Engineer: The target is a metal-sensing transcriptional repressor from Eggerthellaceae.

Target sequence: MTDPTPAAQACCGKQKDTPRSDELQADLTRRINRAIGQLGGVKAMIEDNRYCGDVLTQLAAVESAVHAISGIVLTNHFHTCVVEQIQAGNEEIVDEALALVKKFSR

Starting minibinder sequence: SSSKKEIAIRIVALLKEFLIDQLNNAAAVAAARRRGGDDDDDGDDIVEDVAEAAEEQIEQMAEVISSIVEKVLS

The predicted pose of the binder on its target:
Amino acid sequence: MTDPTPAAQACCGKQKDTPRSDELQADLTRRINRAIGQLGGVKAMIEDNRYCGDVLTQLAAVESAVHAISGIVLTNHFHTCVVEQIQAGNEEIVDEALALVKKFSR
Amino acid sequence: SSSKKEIAIRIVALLKEFLIDQLNNAAAVAAARRRGGDDDDDGDDIVEDVAEAAEEQIEQMAEVISSIVEKVLS
């Protein structure tokens, strides 16, 4: 009796049981792989004693890419869960959405 | 329990803050690239990814907001 369907209706809690689409998974993976590759480049720049301004510029680019990835994950969450919970009149969704935005926003 | 309309308004306000944050993120990357003034190397792929993400998020959030307005007001 381990049916995940009921857990999907509490998706704004601490569990996401609805899988992401294959297209979204591929996009997220591609973006993560690109960020990993960029960090490898930064590692090489540090090993080569490159000017700190150049290193910091590349790190800022990686930070922005990771922030964008977080945004995509959050956007999908809003698209797949938040509308449903508002339809149901679930006021707790507001508090959960606020908490997520605060964690994400700098 | 608040009305559906109150819930929707608060969520839309949160989505606006989120979009502004994403736009600021894209602007920061673009500004850093301009200051570098260097070639079109691998760093440009990251800048394009961030800009694409911001554009996609704007479009998707517009759909979310429209769905909220339609389903709450209808």

Analyst: No binding was measured; every structure and outcome here comes from a prediction model.

Engineer: Does A32L with Q57N do anything to binding at all?

Analyst: Yes, it is predicted to strengthen it greatly. In the binder's first helix, Leu32 reaches target Ala60 and Ala61, where alanine made no steady contact. In its second helix, Asn57 stays against target Gly71 and Ile72 but loses glutamine's hydrogen bond to the Ala68 backbone. Covering that alanine patch plausibly helps, though neither mutation is isolated. The pair becomes the running best.

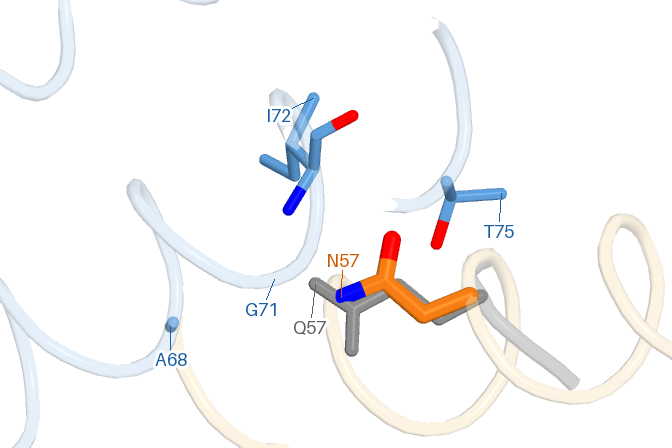
Q57N beside target Ala68, Gly71, Ile72 and Thr75, with the old side chain gray, the new one orange and target residues blue. The close-ups each come from a single predicted structure, whose polar contacts are dashed; the text goes by what most predictions agree on, which may be fewer bonds.

Engineer: What is the net effect of adding V29L and N57Y?

Analyst: A large predicted loss, with no reliable binding arrangement. Binder Val29 lay against target Ser64, and Asn57 against Gly71 and Ile72. Both replacements are bulkier and may crowd the helices apart, so neither is kept.

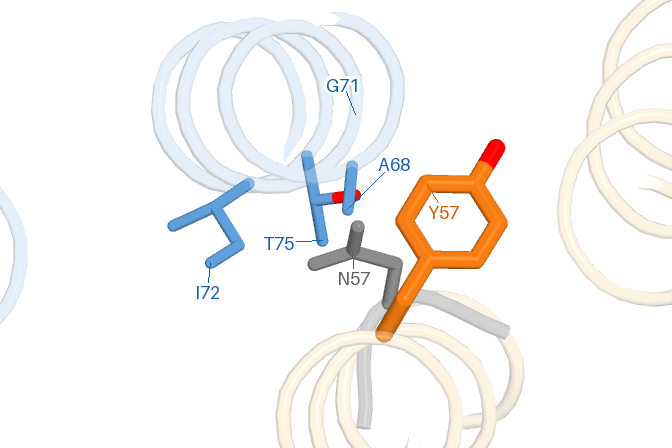
N57Y with target Ala68, Gly71, Ile72 and Thr75.

Engineer: Is binding impaired by D21R with L32N?

Analyst: Yes, the model has it impaired. Binder Asp21 hydrogen-bonded to target His67 and touched Phe104 and Ser105; arginine retains only Ser105. Polar Asn32 lets go of the target's alanine patch. Either loss could be responsible, and the running best stands.

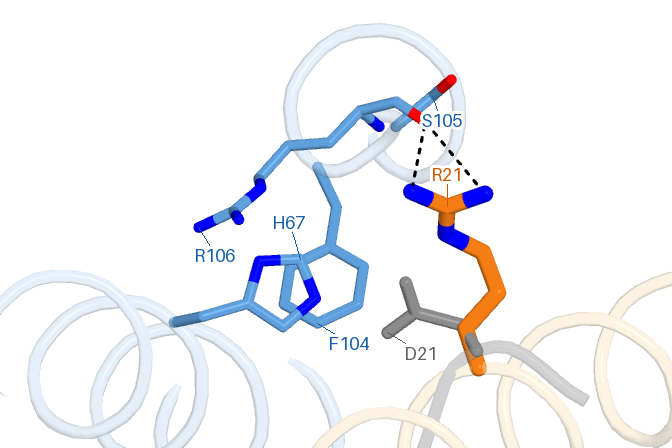
D21R with target His67, Phe104, Ser105 and Arg106.

Engineer: How would F18M with Q22M change the interaction?

Analyst: It should strengthen it, by prediction. In the binder's first helix, Phe18 touched target Leu74 and Phe104, and Met18 adds Phe78 and Val101. Met22 settles against target Phe104, which glutamine only grazed. Flexible, nonpolar side chains may follow this hydrophobic surface more closely. Both join the running best.

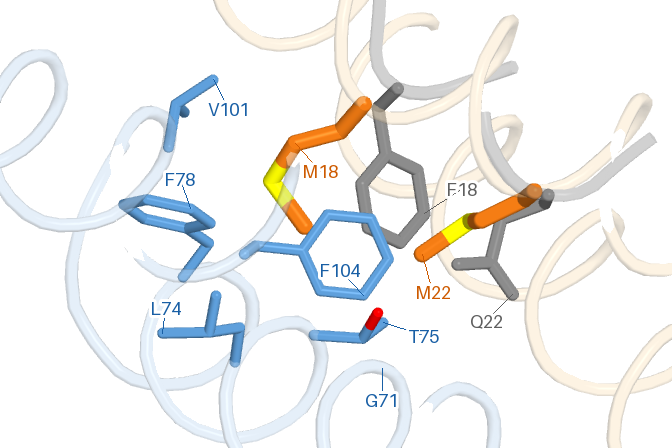
F18M and Q22M with target Leu74, Phe78, Val101 and Phe104.

Engineer: Do I11M and M22N affect binding?

Analyst: Yes, they are expected to weaken it. Binder Met11 keeps isoleucine's contacts with target Ile86, Ile93 and Val94 and adds Val82 and Ala97. But Asn22 loses target Phe104, and binder Asn57 gives up hydrogen bonds it had by now formed to the target backbone. Those losses may outweigh the extra reach, so both mutations are dropped.

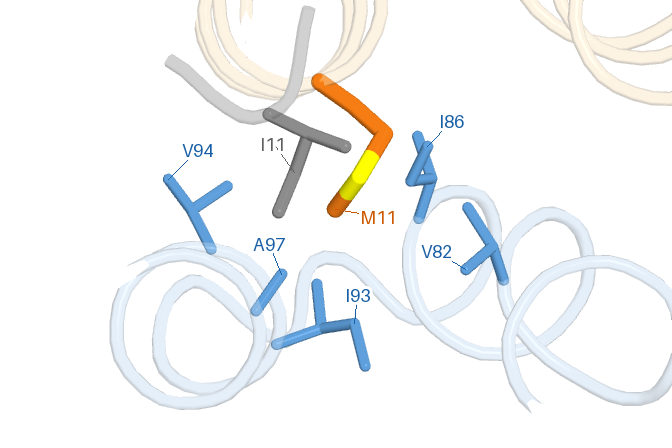
I11M with target Val82, Ile86, Ile93, Val94 and Ala97.

Engineer: What is the net effect of N25K with I46V?

Analyst: A computed loss in binding. Binder Asn25 hydrogen-bonded to target Ser64, whereas lysine just leans on His67. Early in the binder's second helix, Ile46 spanned target Arg34, Gln38 and Ala65, and the shorter valine reaches only Gln38. Both sites seem to fit less well, and the running best is unchanged.

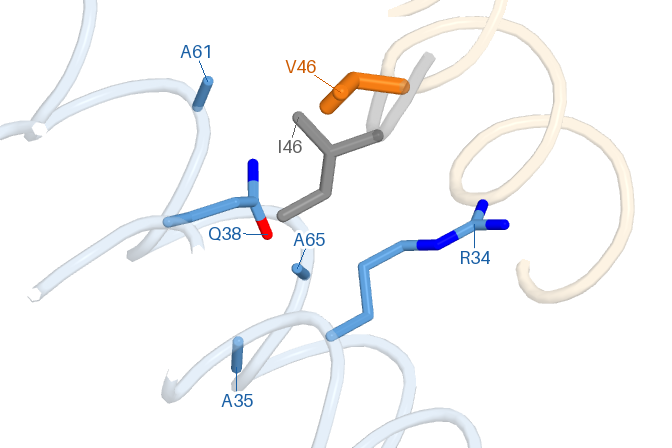
I46V with target Arg34, Gln38 and Ala65.

Engineer: Is binding impaired by N57S with M61L?

Analyst: No, it's predicted to be about preserved. Binder Ser57 lacks asparagine's hydrogen bonds to the backbone of target Ala68 and Ile72, and Leu61 only brushes Thr75, where methionine rested. New contacts, from binder Met18 to target Thr75 and binder Ala53 to target Ile72, may compensate. Those hydrogen bonds look dispensable, but the pair brings no gain and isn't kept.

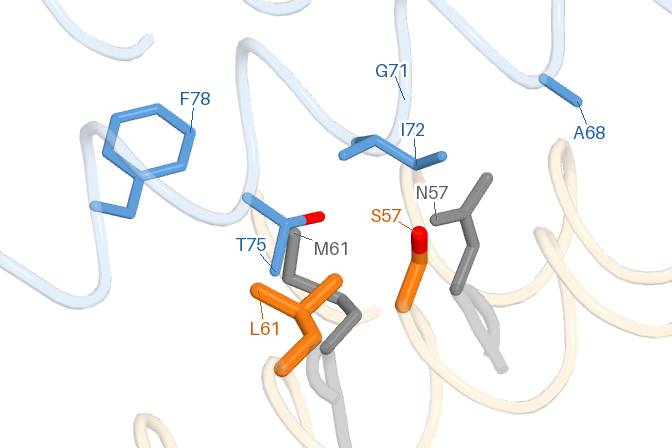
N57S and M61L with target Ala68, Gly71, Ile72 and Thr75.

Engineer: How would L14I with N57E change the interaction?

Analyst: It would weaken it sharply, the model suggests. In the binder's first helix, Ile14 keeps target Leu98 and trades Ala97 for Phe78 and Val101. Glu57 touches target Ala68 and Gly71 without the backbone hydrogen bonds. Since serine also lacked those, a likelier problem is negative charge against uncharged surface, or isoleucine's branching near the binder backbone. Neither goes forward.

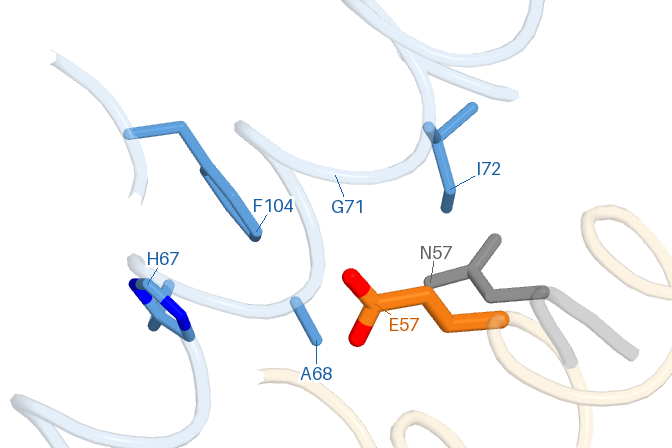
N57E with target His67, Ala68, Gly71 and Ile72.

Engineer: Does L14V with M18H do anything to binding?

Analyst: Yes, predicted binding falls steeply. Binder Val14 still touches target Ala97 and Leu98 and adds Val101. His18 loses target Phe78 and puts a polar ring among Leu74, Val101 and Phe104, which is probably costly. Binder Asn25 also loses its hydrogen bond to target Ser64. The pair is set aside.

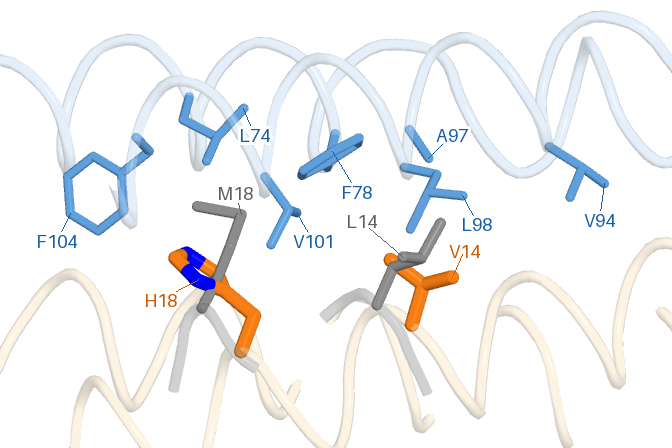
M18H and L14V with target Leu74, Phe78, Ala97, Leu98, Val101 and Phe104.

Engineer: What is the net effect of L14D with V29I?

Analyst: A heavy loss in modelled binding. Binder Asp14 forms a salt bridge with target Lys102 but leaves Ala97 and brings a charge against Leu98. Ile29 rests on target Ser64, which valine only skimmed. The salt bridge may not repay the cost of stripping water from aspartate in a nonpolar site. We keep the running best.

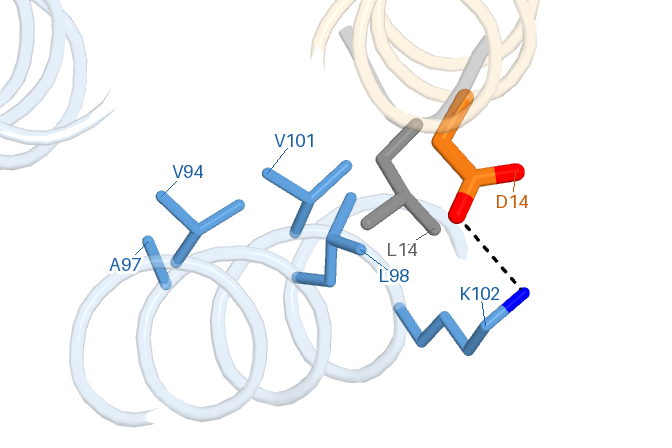
L14D with target Ala97, Leu98 and Lys102.

Engineer: Is binding impaired by D21W with M61Q?

Analyst: Yes, severely in the prediction, which finds no convincing placement. Binder Asp21 sat against target Phe104 and Ser105, and Met61 against Thr75. Tryptophan may be too large and glutamine too polar, but there are no dependable new contacts to check. Both are discarded.

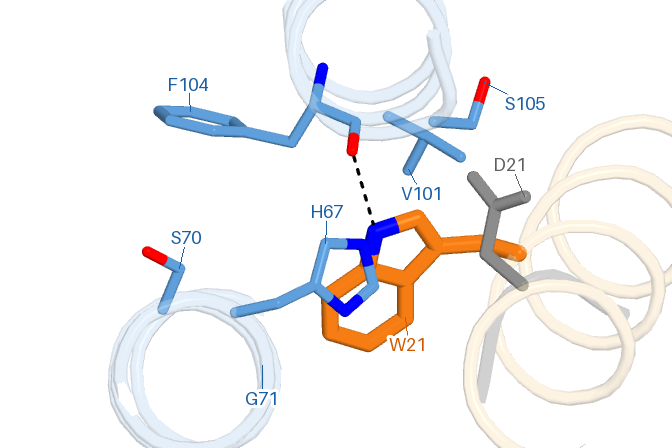
D21W with target His67, Phe104 and Ser105.

Engineer: How would M18K with D21A change the interaction?

Analyst: It is expected to weaken it drastically, again leaving no trustworthy complex. Lysine would put a charge where binder Met18 nestles among target Leu74, Phe78, Val101 and Phe104, and alanine removes binder Asp21's polar group. Burying that charge is a plausible cause, though it isn't isolated. Neither is retained.

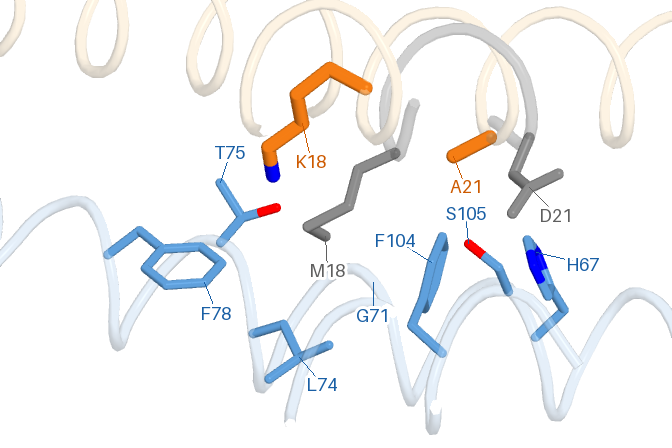
M18K and D21A, laid onto the earlier design's pose, with target His67, Leu74, Phe78, Phe104 and Ser105.

Engineer: Do N25T and I46K affect binding?

Analyst: Yes, they weaken predicted binding so much that the binder's position is uncertain. Threonine may be too short to copy binder Asn25's hydrogen bond to target Ser64. Lysine replaces binder Ile46 near target Arg34, where like charges could repel. The running best holds.

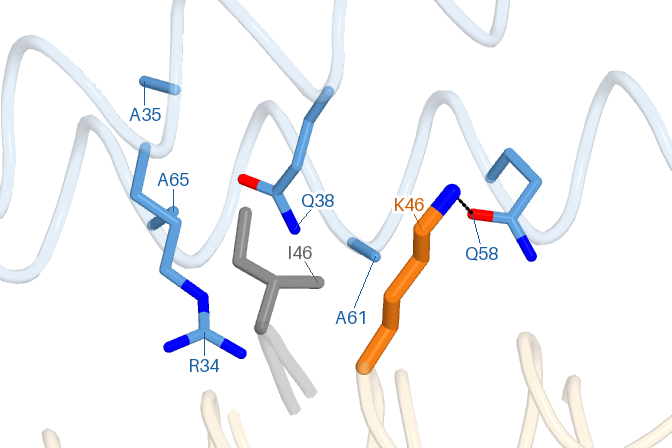
I46K with target Arg34, Gln38 and Ala65.

Engineer: What is the net effect of E63K with K71R?

Analyst: Essentially none is predicted. Both lie in the binder's second helix. Position 63 has no steady target contact with either charge, and Arg71 rests on target Val83 just as lysine did. This round carries nothing forward.

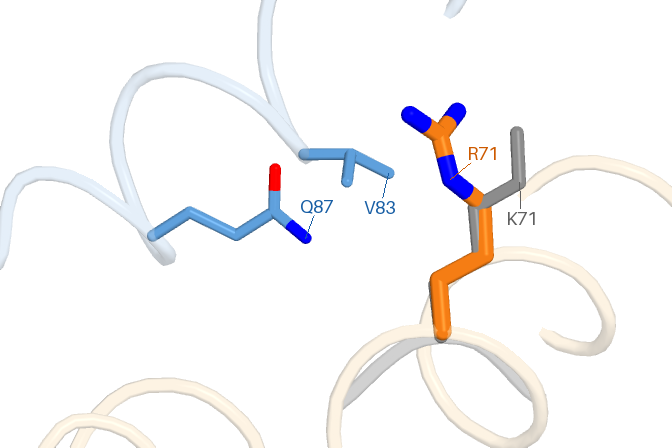
K71R with target Val83 and Gln87.

Engineer: Is binding impaired by I68V with K71R?

Analyst: Not at all; the model has it enhanced, and the binder shifts position. Binder Ile68 touched target Val82 and Ile86, whereas Val68 meets Phe78, His79 and Val83. Arg71 now hydrogen-bonds to the backbone of target His79. Binder Ile11 and Leu14 gain target Phe78, and binder Arg10 forms a salt bridge with target Asp95, while binder Lys4 releases target Gln87. Since K71R did little in the previous round, the smaller valine may permit this reseating, perhaps with arginine's help. Both enter the running best.

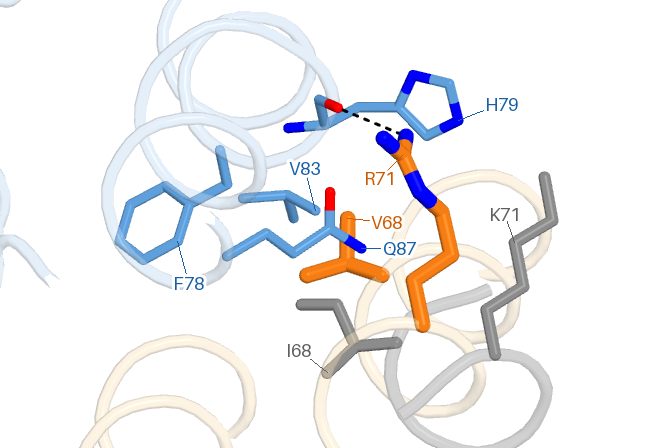
I68V and K71R, with the old binder laid onto the new pose, beside target Phe78, His79, Val83 and Gln87.

Engineer: How would G43I with V50A change the interaction?

Analyst: It would weaken it, according to the prediction. Ile43, in the binder's loop, gains target Thr57, Gln58 and Ala61, while shortening binder Val50 loses Ala61 and keeps Ala65. The binder shifts, and its Ile11 and Leu14 leave target Phe78 as the salt bridge to Asp95 breaks. That may offset the new contacts, and the pair is dropped.

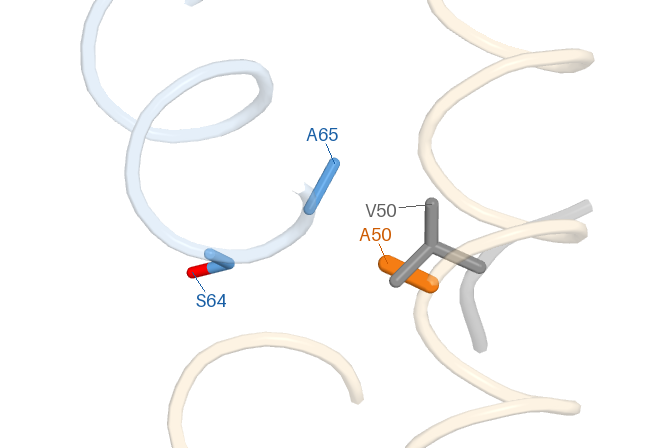
V50A, with the old binder laid onto the new pose, beside target Ser64 and Ala65.

Engineer: Does A26L with G37V do anything to binding at all?

Analyst: Not really, it's predicted to be neutral. Neither binder position, 26 in the first helix or 37 in the loop, steadily touches the target before or after. The binder shifts and sheds the same Phe78 and Asp95 contacts as in the previous round, so those losses alone can't explain that decline. The running best stays.

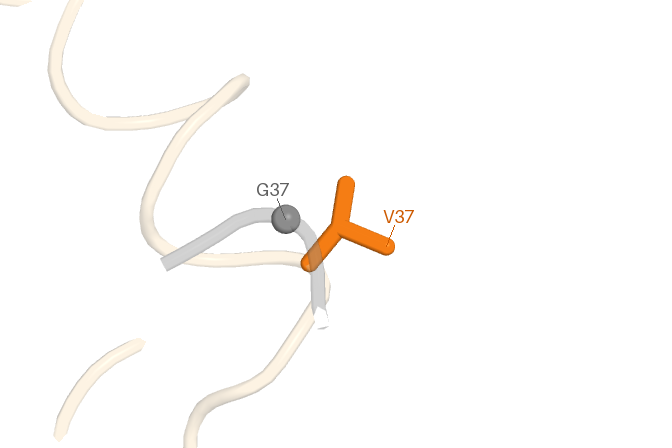
G37V, with the old binder laid onto the new pose and no target residue close enough to draw.

Engineer: Which design comes out best overall?

Analyst: The one carrying F18M, Q22M, A32L, Q57N, I68V and K71R. It is predicted to bind far better than the start, with a confidently modelled interface.

Final sequence: SSSKKEIAIRIVALLKEMLIDMLNNAAAVAALRRRGGDDDDDGDDIVEDVAEAAEENIEQMAEVISSVVERVLS

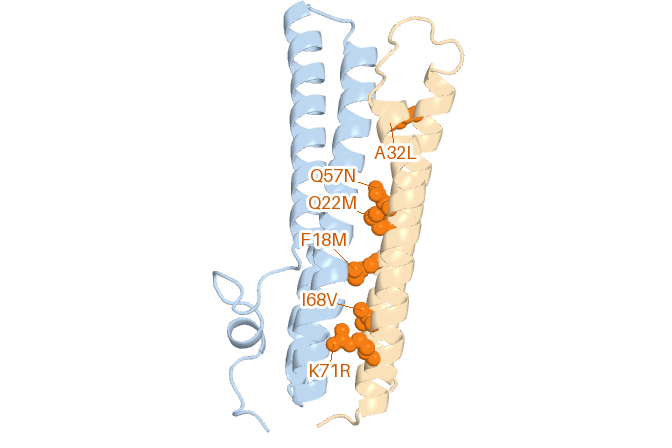
The final complex, with the target pale blue, the binder pale orange and side chains that differ from the start as orange spheres.

Engineer: What does this target want from a binder?

Analyst: The predictions favor a nonpolar stripe along the binder's first helix. Ile11, Leu14, Met18 and Met22 cover the target surface around Phe78, Leu98, Val101 and Phe104, and Leu32 covers target Ala60 and Ala61. Between them, they favor short polar side chains: binder Asp21 and Asn25 hydrogen-bond to target His67 and Ser64.

On the second helix, they favor nonpolar Ile46 and Val50, a small uncharged residue at 57, and compact Val68 paired with Arg71 near target His79 and Val83. In the final complex, binder Asn57 hydrogen-bonds to target Arg31, so its partner depends on how the binder sits.

Because mutations came in pairs, individual causes remain inferences. Still, the predictions argue against polar or charged residues at binder positions 14, 18, 22, 32 and 46, against isoleucine or valine at 14, against replacing Asp21 or Asn25, and against bulk or negative charge at 57. Changes at positions that miss the target bring little predicted benefit.